The starting design is a 123-residue nanobody set against a transcriptional antiterminator from Gammaproteobacteria, with its CDR2 and CDR3 loops and part of its framework facing the target. All structures and binding effects described here are computed predictions, not laboratory measurements.

Target sequence, possibly one domain of the protein: MYQPLDCDLHDLLEIACMYRYLLRVDLVDGGGFEARALTTHTSAEKEEFFVLEVEDGPCSVRMDRLLAITPLEPGARFGRTELAGKVCAI

Starting nanobody: EVQLVESGGGVVQPGGSLRLSCAASGFTISDYDLYWYRQAAGIERELIASIKPDGRTLYVDSVKGRFTISRDNSENTMYLQMNSLRAEDTGLYYCASLEIEDLEGGVRVTNYWGQGTLVTVSS

Structure prediction before any mutation:
């Protein structure tokens, strides 16, 4: 069962999209990759996805699979930020 | 069969205005996220504005207050109104659309790109 990401962290993903940050994306399963932030998307079933651009085109990650994001550009508005387990309080 | 064709670029003085158009075919623009990107020489292509199907817009700080993204669904066309143009706005401007399909257990995302229209801001 998907639980929404903490609202402040969701906003931070949207900032990353607005500035098109190149990110190191660390996944909860231990993998990771580099990608540029593109947009966020909430599906009809109310699951939240972070959409990014990789070399081969766009990809998506359900937000509960994100361990951390780290902007790789100087002057970014935030540093490495952990997202795992941080859900939106009701 | 999806096509995006930009137009409206040209040479303009600092402080001037231009309106860019992005005509779409092969899909209905109101159903997709739409984007304007620009690319200056020697720099990676950057997103500058977006509009979502529900009408929400986003702008990067460097264009906020000067540029306005919009769409005309009857013409299947997106626009970028650019006011108070500066030399740093010079570049090749691309429109793009993002199709996001909800699938069982995930989503599929597809980008479509135009070929670009050149904007030169010089005195």

Residues are numbered sequentially along each chain, not by an antibody scheme. The binder's CDR3 lies across the target's strands, covering Leu38, His41, Phe49, Val51 and Pro58 with mostly nonpolar side chains. From CDR2, Lys52 hydrogen-bonds to target Thr39 and Thr40. In the framework, Tyr37 and Leu47 rest against target Arg20, while Asp61 engages target Tyr19 and Arg77. Each mutant carries substitutions in the binder and is compared with the running best, initially this design.

Val109Phe enlarges a CDR3 side chain that rests on target Val51 and Pro58. Predicted affinity falls, and valine stays. The mutant has no reliable pose to inspect, but a phenyl ring may be too bulky for the space that valine fills.

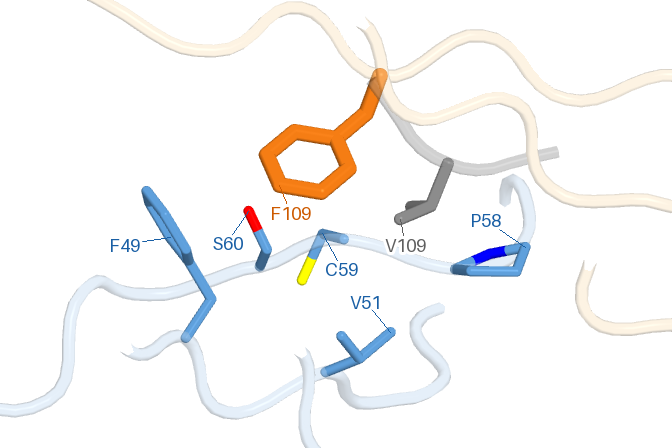
Val109Phe near target Val51 and Pro58, with the old side chain in gray, the new one in orange and target residues in blue. Each close-up shows one of several predicted models, with close polar atoms joined by dashes; a bond that most other predictions lack is treated as absent in the text.

Val107Tyr puts an aromatic ring at a CDR3 position that touches target Phe49. The substitution is predicted to be very harmful, and the binder cannot be placed with confidence. Two aromatic rings can stack favorably, but only with room and a suitable angle, which this loop may not provide.

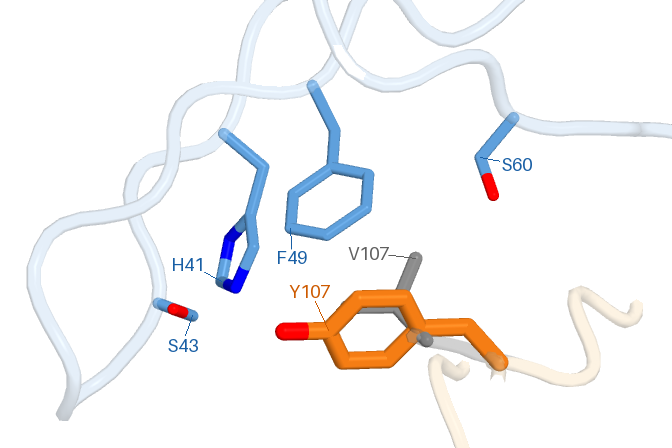
Val107Tyr laid onto the earlier pose, beside target His41, Ser43, Phe49 and Ser60.

Further along CDR3, Asn111Trp replaces a small polar residue lying against target Pro58. Predicted affinity is essentially unchanged, so the substitution is not kept. The tryptophan reaches target Leu38, and binder Leu47 moves from target Arg20 to Meg18's position in the neighboring helix, Met18. Gains at target Tyr19 and Thr39 come with lost CDR3 contacts at Leu38 and Phe49, and these plausibly cancel.

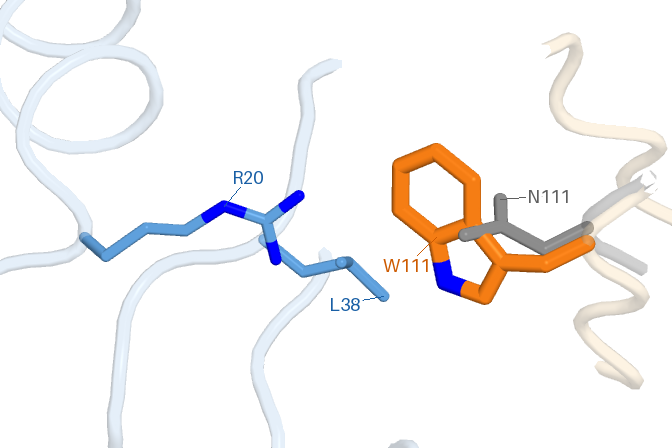
Asn111Trp near target Arg20 and Leu38, with the old binder laid onto the new pose.

Lys52Asn shortens and neutralizes the CDR2 residue that bonds to target Thr39 and the backbone of Thr40. This is predicted to be harmful. No dependable pose emerges; asparagine can donate hydrogen bonds, but it probably lacks the reach to make these.

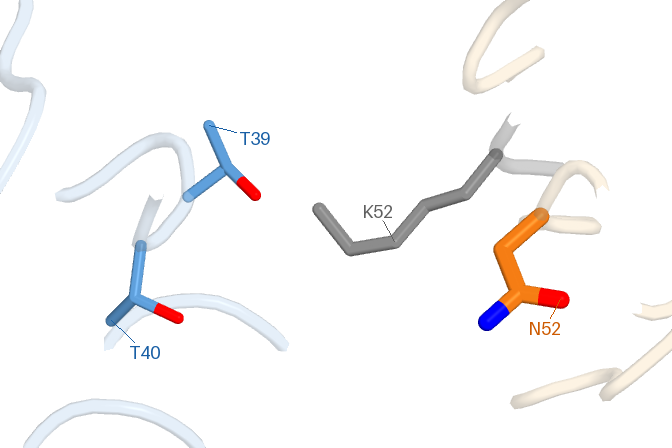
Lys52Asn beside target Thr39 and Thr40.

Val107Arg exchanges the valine on target Phe49 for a long, positively charged side chain. Predicted affinity drops. The new contacts are uncertain, although partly burying a charge against a nonpolar surface would be expected to carry a cost.

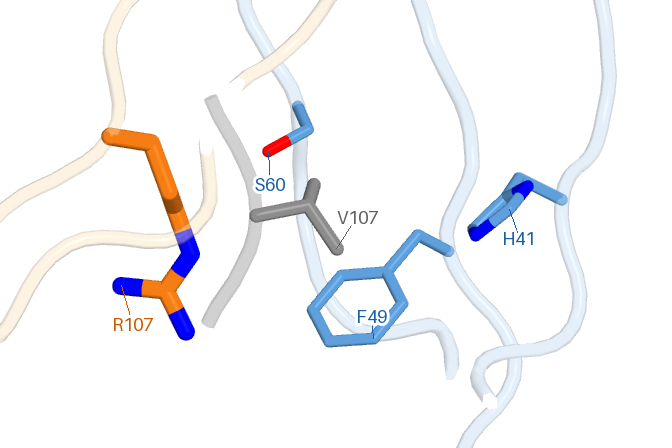
Val107Arg laid onto the earlier pose, near target His41, Phe49 and Ser60.

Thr110Leu makes a CDR3 residue that only grazes target Pro58 larger and more hydrophobic. The prediction is that it does harm, and the pose is left unresolved. So slight an original contact does not explain the loss; threonine may instead help to shape the loop.

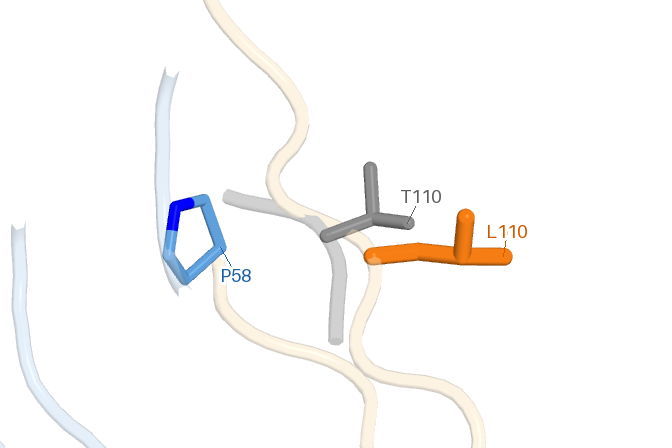
Thr110Leu beside target Pro58.

Ile100Asn introduces a polar amide where CDR3 leans on target His41. Predicted affinity falls, with no clear placement for the mutant. A likely reason is that isoleucine offers the histidine ring a nonpolar surface that asparagine cannot supply.

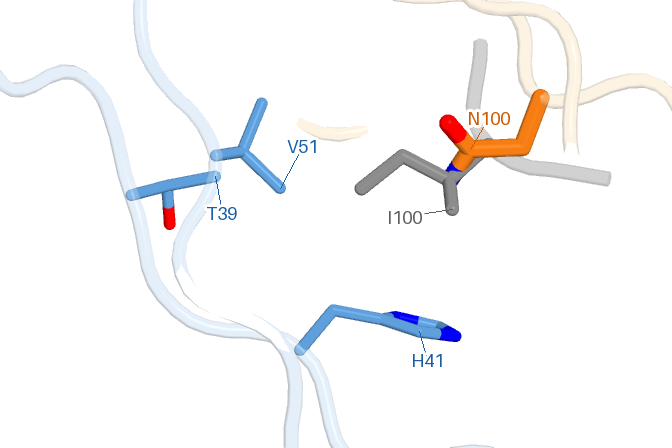
Ile100Asn laid onto the earlier pose, among target Thr39, His41 and Val51.

Val107Gly removes the side chain that meets target Phe49. This too is predicted to be harmful, and the starting design remains the running best. Without a trustworthy pose the cause is a matter of inference, but glycine both gives up packing and tends to loosen a loop.

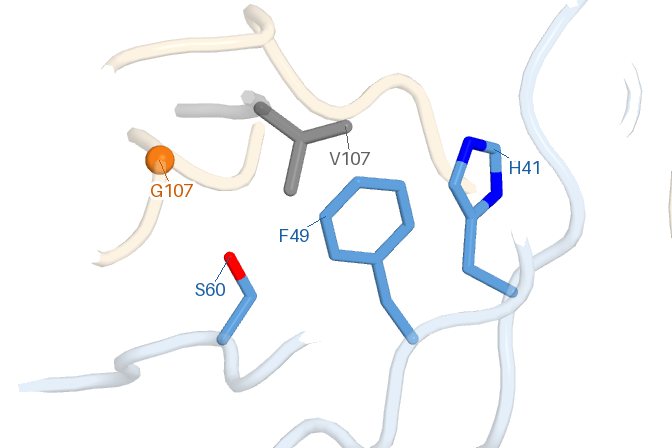
Val107Gly near target His41, Phe49 and Ser60.

The next mutant combines Leu58Phe in CDR2 with Asp102Leu in CDR3. Binder Leu58 has no consistent partner, whereas Asp102 touches target Ser43 and hydrogen-bonds to His41 and the backbone of Ala44. Predicted affinity rises sharply, and this mutant becomes the running best. Phe58 lies against Asp11, Glu14 and Met18 of the target helix, and Leu102 covers target His41 and Phe49. The whole pose shifts: binder Leu47 moves to target Met18, Lys52 gives up target Thr39 and meets Glu14, and Val107 now sits on target Pro58, Cys59 and Ser60. Added nonpolar burial probably outweighs the lost hydrogen bonds, though this mutant cannot divide the credit between its substitutions.

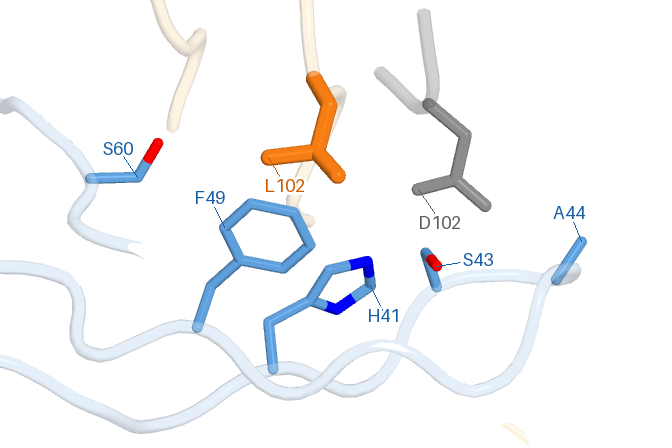
Asp102Leu among target His41, Ser43, Ala44 and Phe49.

Phe58Leu with Val107Ile takes the ring off target Asp11, Glu14 and Met18 and adds a carbon against target Pro58, Cys59 and Ser60. Together they are predicted to be very harmful. No convincing pose results, and the cause could be poorer helix packing, crowding under CDR3, or both.

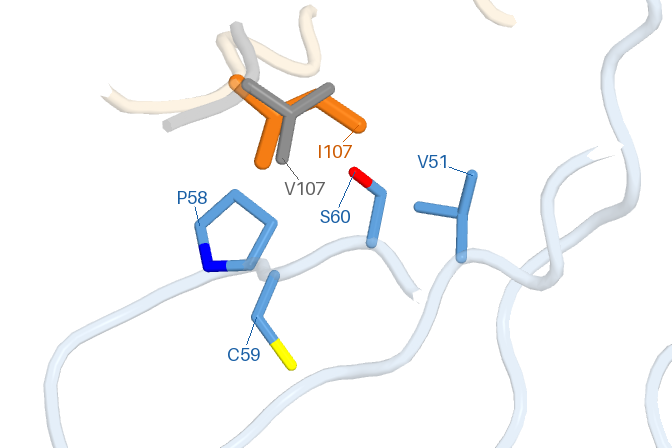
Val107Ile beside target Val51, Pro58, Cys59 and Ser60.

Tyr59Leu alters a CDR2 residue that just brushes target Met18, and its companion Ile100Gly strips away a side chain lying on target Thr39 and His41. Predicted affinity falls steeply, and the binding geometry is uncertain. Loss of the isoleucine is a reasonable suspect given Ile100Asn, but the tyrosine may matter too.

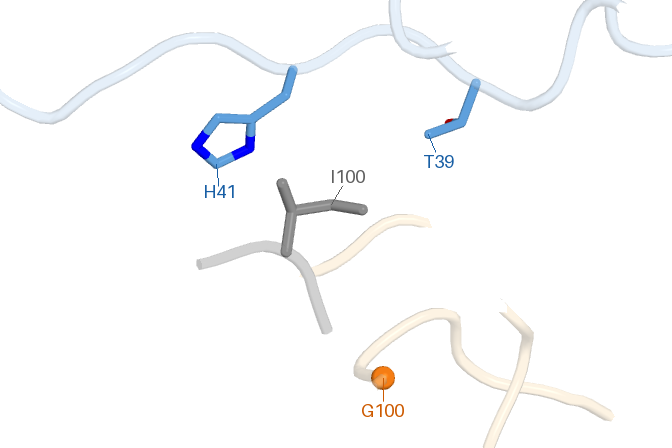
Ile100Gly laid onto the earlier pose, next to target Thr39 and His41.

Asn111Trp is now tested in the shifted pose, where the asparagine has no lasting contact with the target. It is predicted to be helpful and joins the running best. The tryptophan only skims target Leu38, but binder Leu98 regains that residue, Lys52 recovers its bond to target Thr39, and Arg56 forms a salt bridge with target Glu14. Binder Tyr35 and Tyr37 lose hydrogen bonds. The benefit appears largely indirect, and it shows that a substitution neutral in one background can count in another.

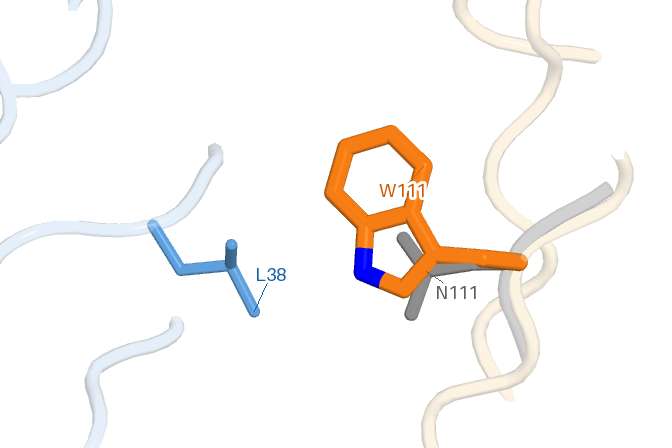
Asn111Trp beside target Leu38.

Asp33Glu lengthens a CDR1 residue bonded to target Thr39, while Phe58Leu, in the same mutant, replaces the ring on target Glu14 and Met18. Predicted affinity declines. Both new residues keep those partners, but binder Arg56 loses its bond to target His10 and Ile100 leaves target Val51. Either substitution could be disturbing the fit nearby.

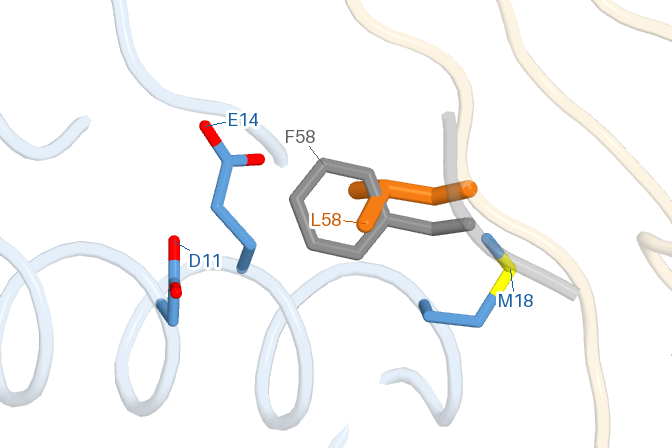
Phe58Leu against target Asp11, Glu14 and Met18.

Val107Gly comes up again, with the valine now seated on target Pro58, Cys59 and Ser60. The fall in predicted affinity is large. Glycine makes only glancing contact with target Asp56, Gly57 and Pro58; binder Leu102 also loses target His41 and Phe49, and Ile100 loses target Thr39. Valine therefore seems to hold its CDR3 neighbors in place as well as making contacts of its own.

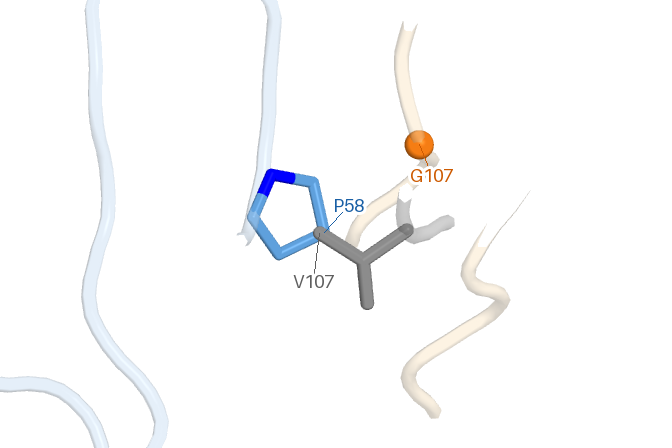
Val107Gly near target Pro58, with the old binder laid onto the new pose.

In CDR1, Tyr35Arg replaces a ring that scarcely reaches target Thr39. Predicted affinity rises, and the substitution is carried forward. Arginine hydrogen-bonds to the backbone of target Leu38, although binder Ile100 slips off target Val51. The long, flexible side chain probably reaches a carbonyl oxygen that the stiffer tyrosine cannot.

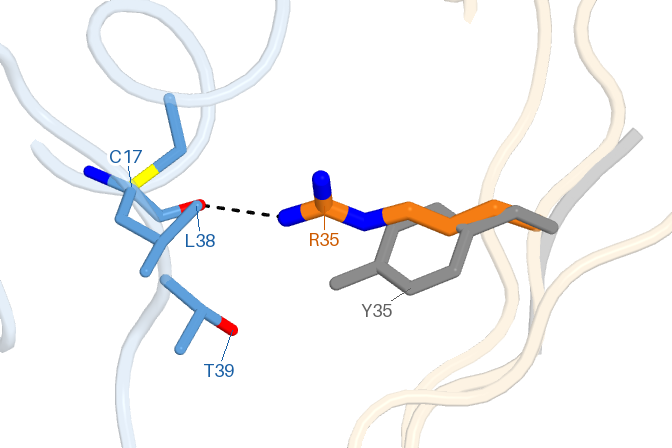
Tyr35Arg near target Cys17, Leu38 and Thr39.

Asp33Lys reverses the charge of the residue bonded to target Thr39, and is paired with Val109Leu at a position touching target Leu38 and Pro58. The pair is predicted to be harmful. Lys33 forms a salt bridge with target Glu14 and bonds to Thr39 and Thr40, but binder Lys52 loses its bonds to those threonines. Leu109 keeps only target Pro58, and binder Arg35 switches from target Leu38 to Thr39. The lysines may be competing for one site, though poorer CDR3 packing could also contribute.

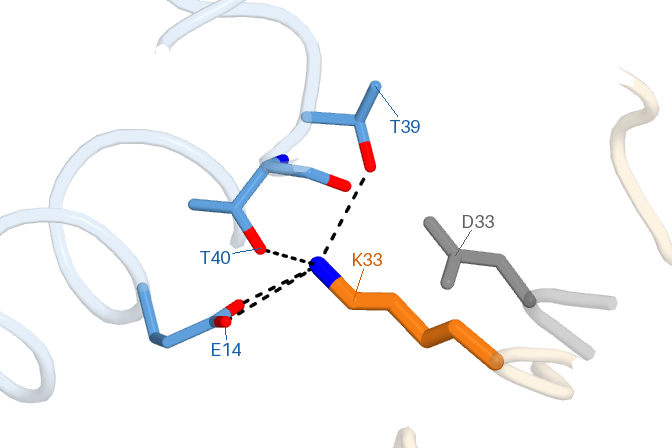
Asp33Lys beside target Glu14, Thr39 and Thr40.

Arg56Thr shortens a CDR2 side chain that bonds to target His10 and forms salt bridges with Asp11 and Glu14. It is predicted to be harmless but offers no gain, so arginine stays. Threonine makes no stable contact, suggesting that the arginine's interactions only just repay the cost of shedding water and fixing a flexible chain.

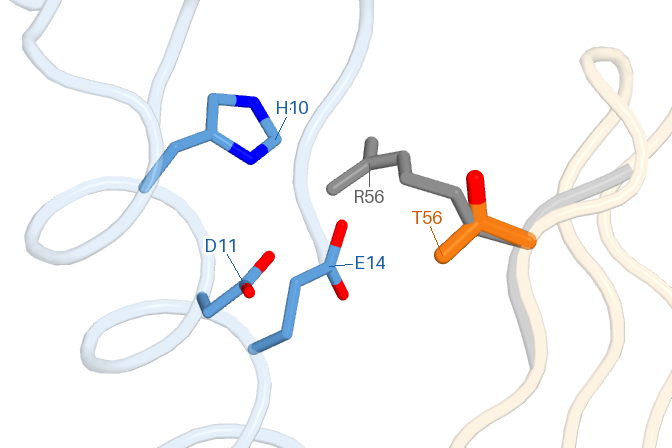
Arg56Thr near target His10, Asp11 and Glu14.

Lys52Ser and Val107Gly together trim the lysine that engages target Glu14, Thr39 and Thr40 and the valine over target Pro58, Cys59 and Ser60. Predicted affinity plunges, leaving no credible pose. The glycine alone was already predicted to be very harmful, so the serine's share cannot be judged.

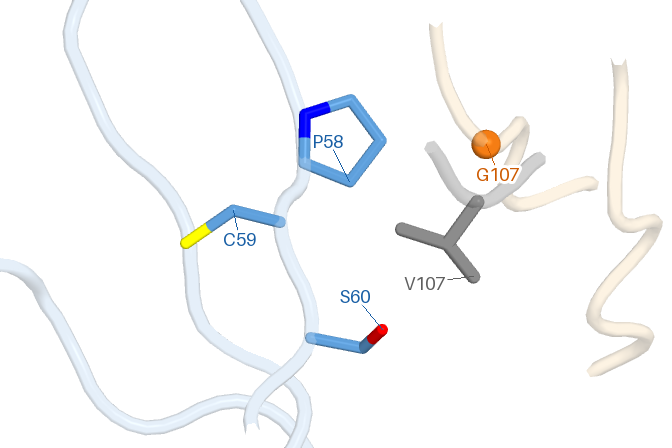
Val107Gly laid onto the earlier pose, by target Pro58, Cys59 and Ser60.

Lys52Ala, made alone, removes the amino group that pairs with target Glu14 and hydrogen-bonds to Thr39 and Thr40. It is predicted to be very harmful. The mutant cannot be positioned reliably, but together with Lys52Asn it suggests that this site needs both length and positive charge.

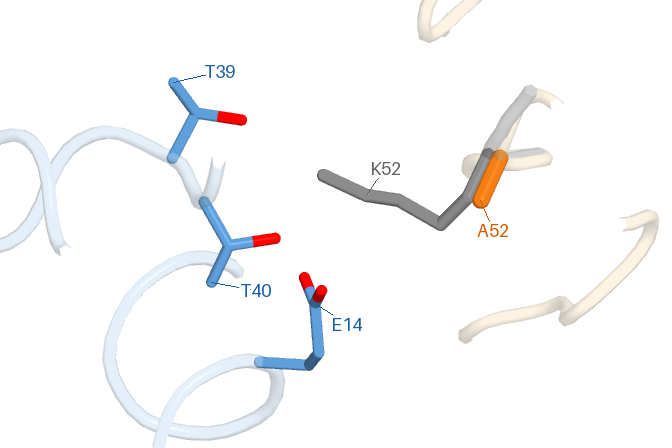
Lys52Ala laid onto the earlier pose, near target Glu14, Thr39 and Thr40.

The best design overall carries Tyr35Arg, Leu58Phe, Asp102Leu and Asn111Trp. Its predicted affinity is far above that of the start, and its interface is modelled with confidence.

Final nanobody: EVQLVESGGGVVQPGGSLRLSCAASGFTISDYDLRWYRQAAGIERELIASIKPDGRTFYVDSVKGRFTISRDNSENTMYLQMNSLRAEDTGLYYCASLEIELLEGGVRVTWYWGQGTLVTVSS

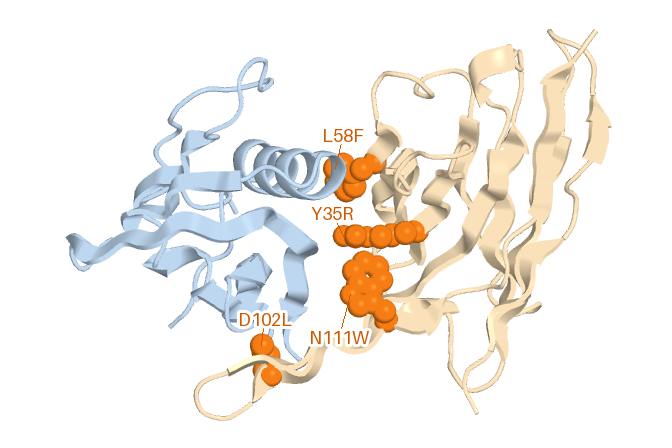
The whole final complex, with the target in pale blue, the binder in pale orange and side chains that differ from the start as orange spheres.

Against this target, the predictions favor a nonpolar CDR3 face over the strands. Binder Ile100 and Leu102 cover target His41 and its neighbors, while compact Val107 and Val109 meet target Pro58. Trp111 adds a contact at target Leu38, with a benefit seen only after the pose shifts. On the target helix, the favored design sets Phe58 against Glu14 and Met18, although that ring is never tested alone.

Between these patches, the predictions favor long, positively charged hydrogen-bond donors: binder Lys52 for target Glu14, Thr39 and Thr40, and Arg35 for the backbone of target Leu38. The salt bridges of binder Arg56 appear dispensable. The changes to avoid in the binder are shortening Lys52, making position 100 polar, putting glycine or a large side chain at 107, enlarging Val109 and placing leucine at 110. A second lysine at position 33 is also suspect, since its modelled contacts come at the expense of those Lys52 already makes.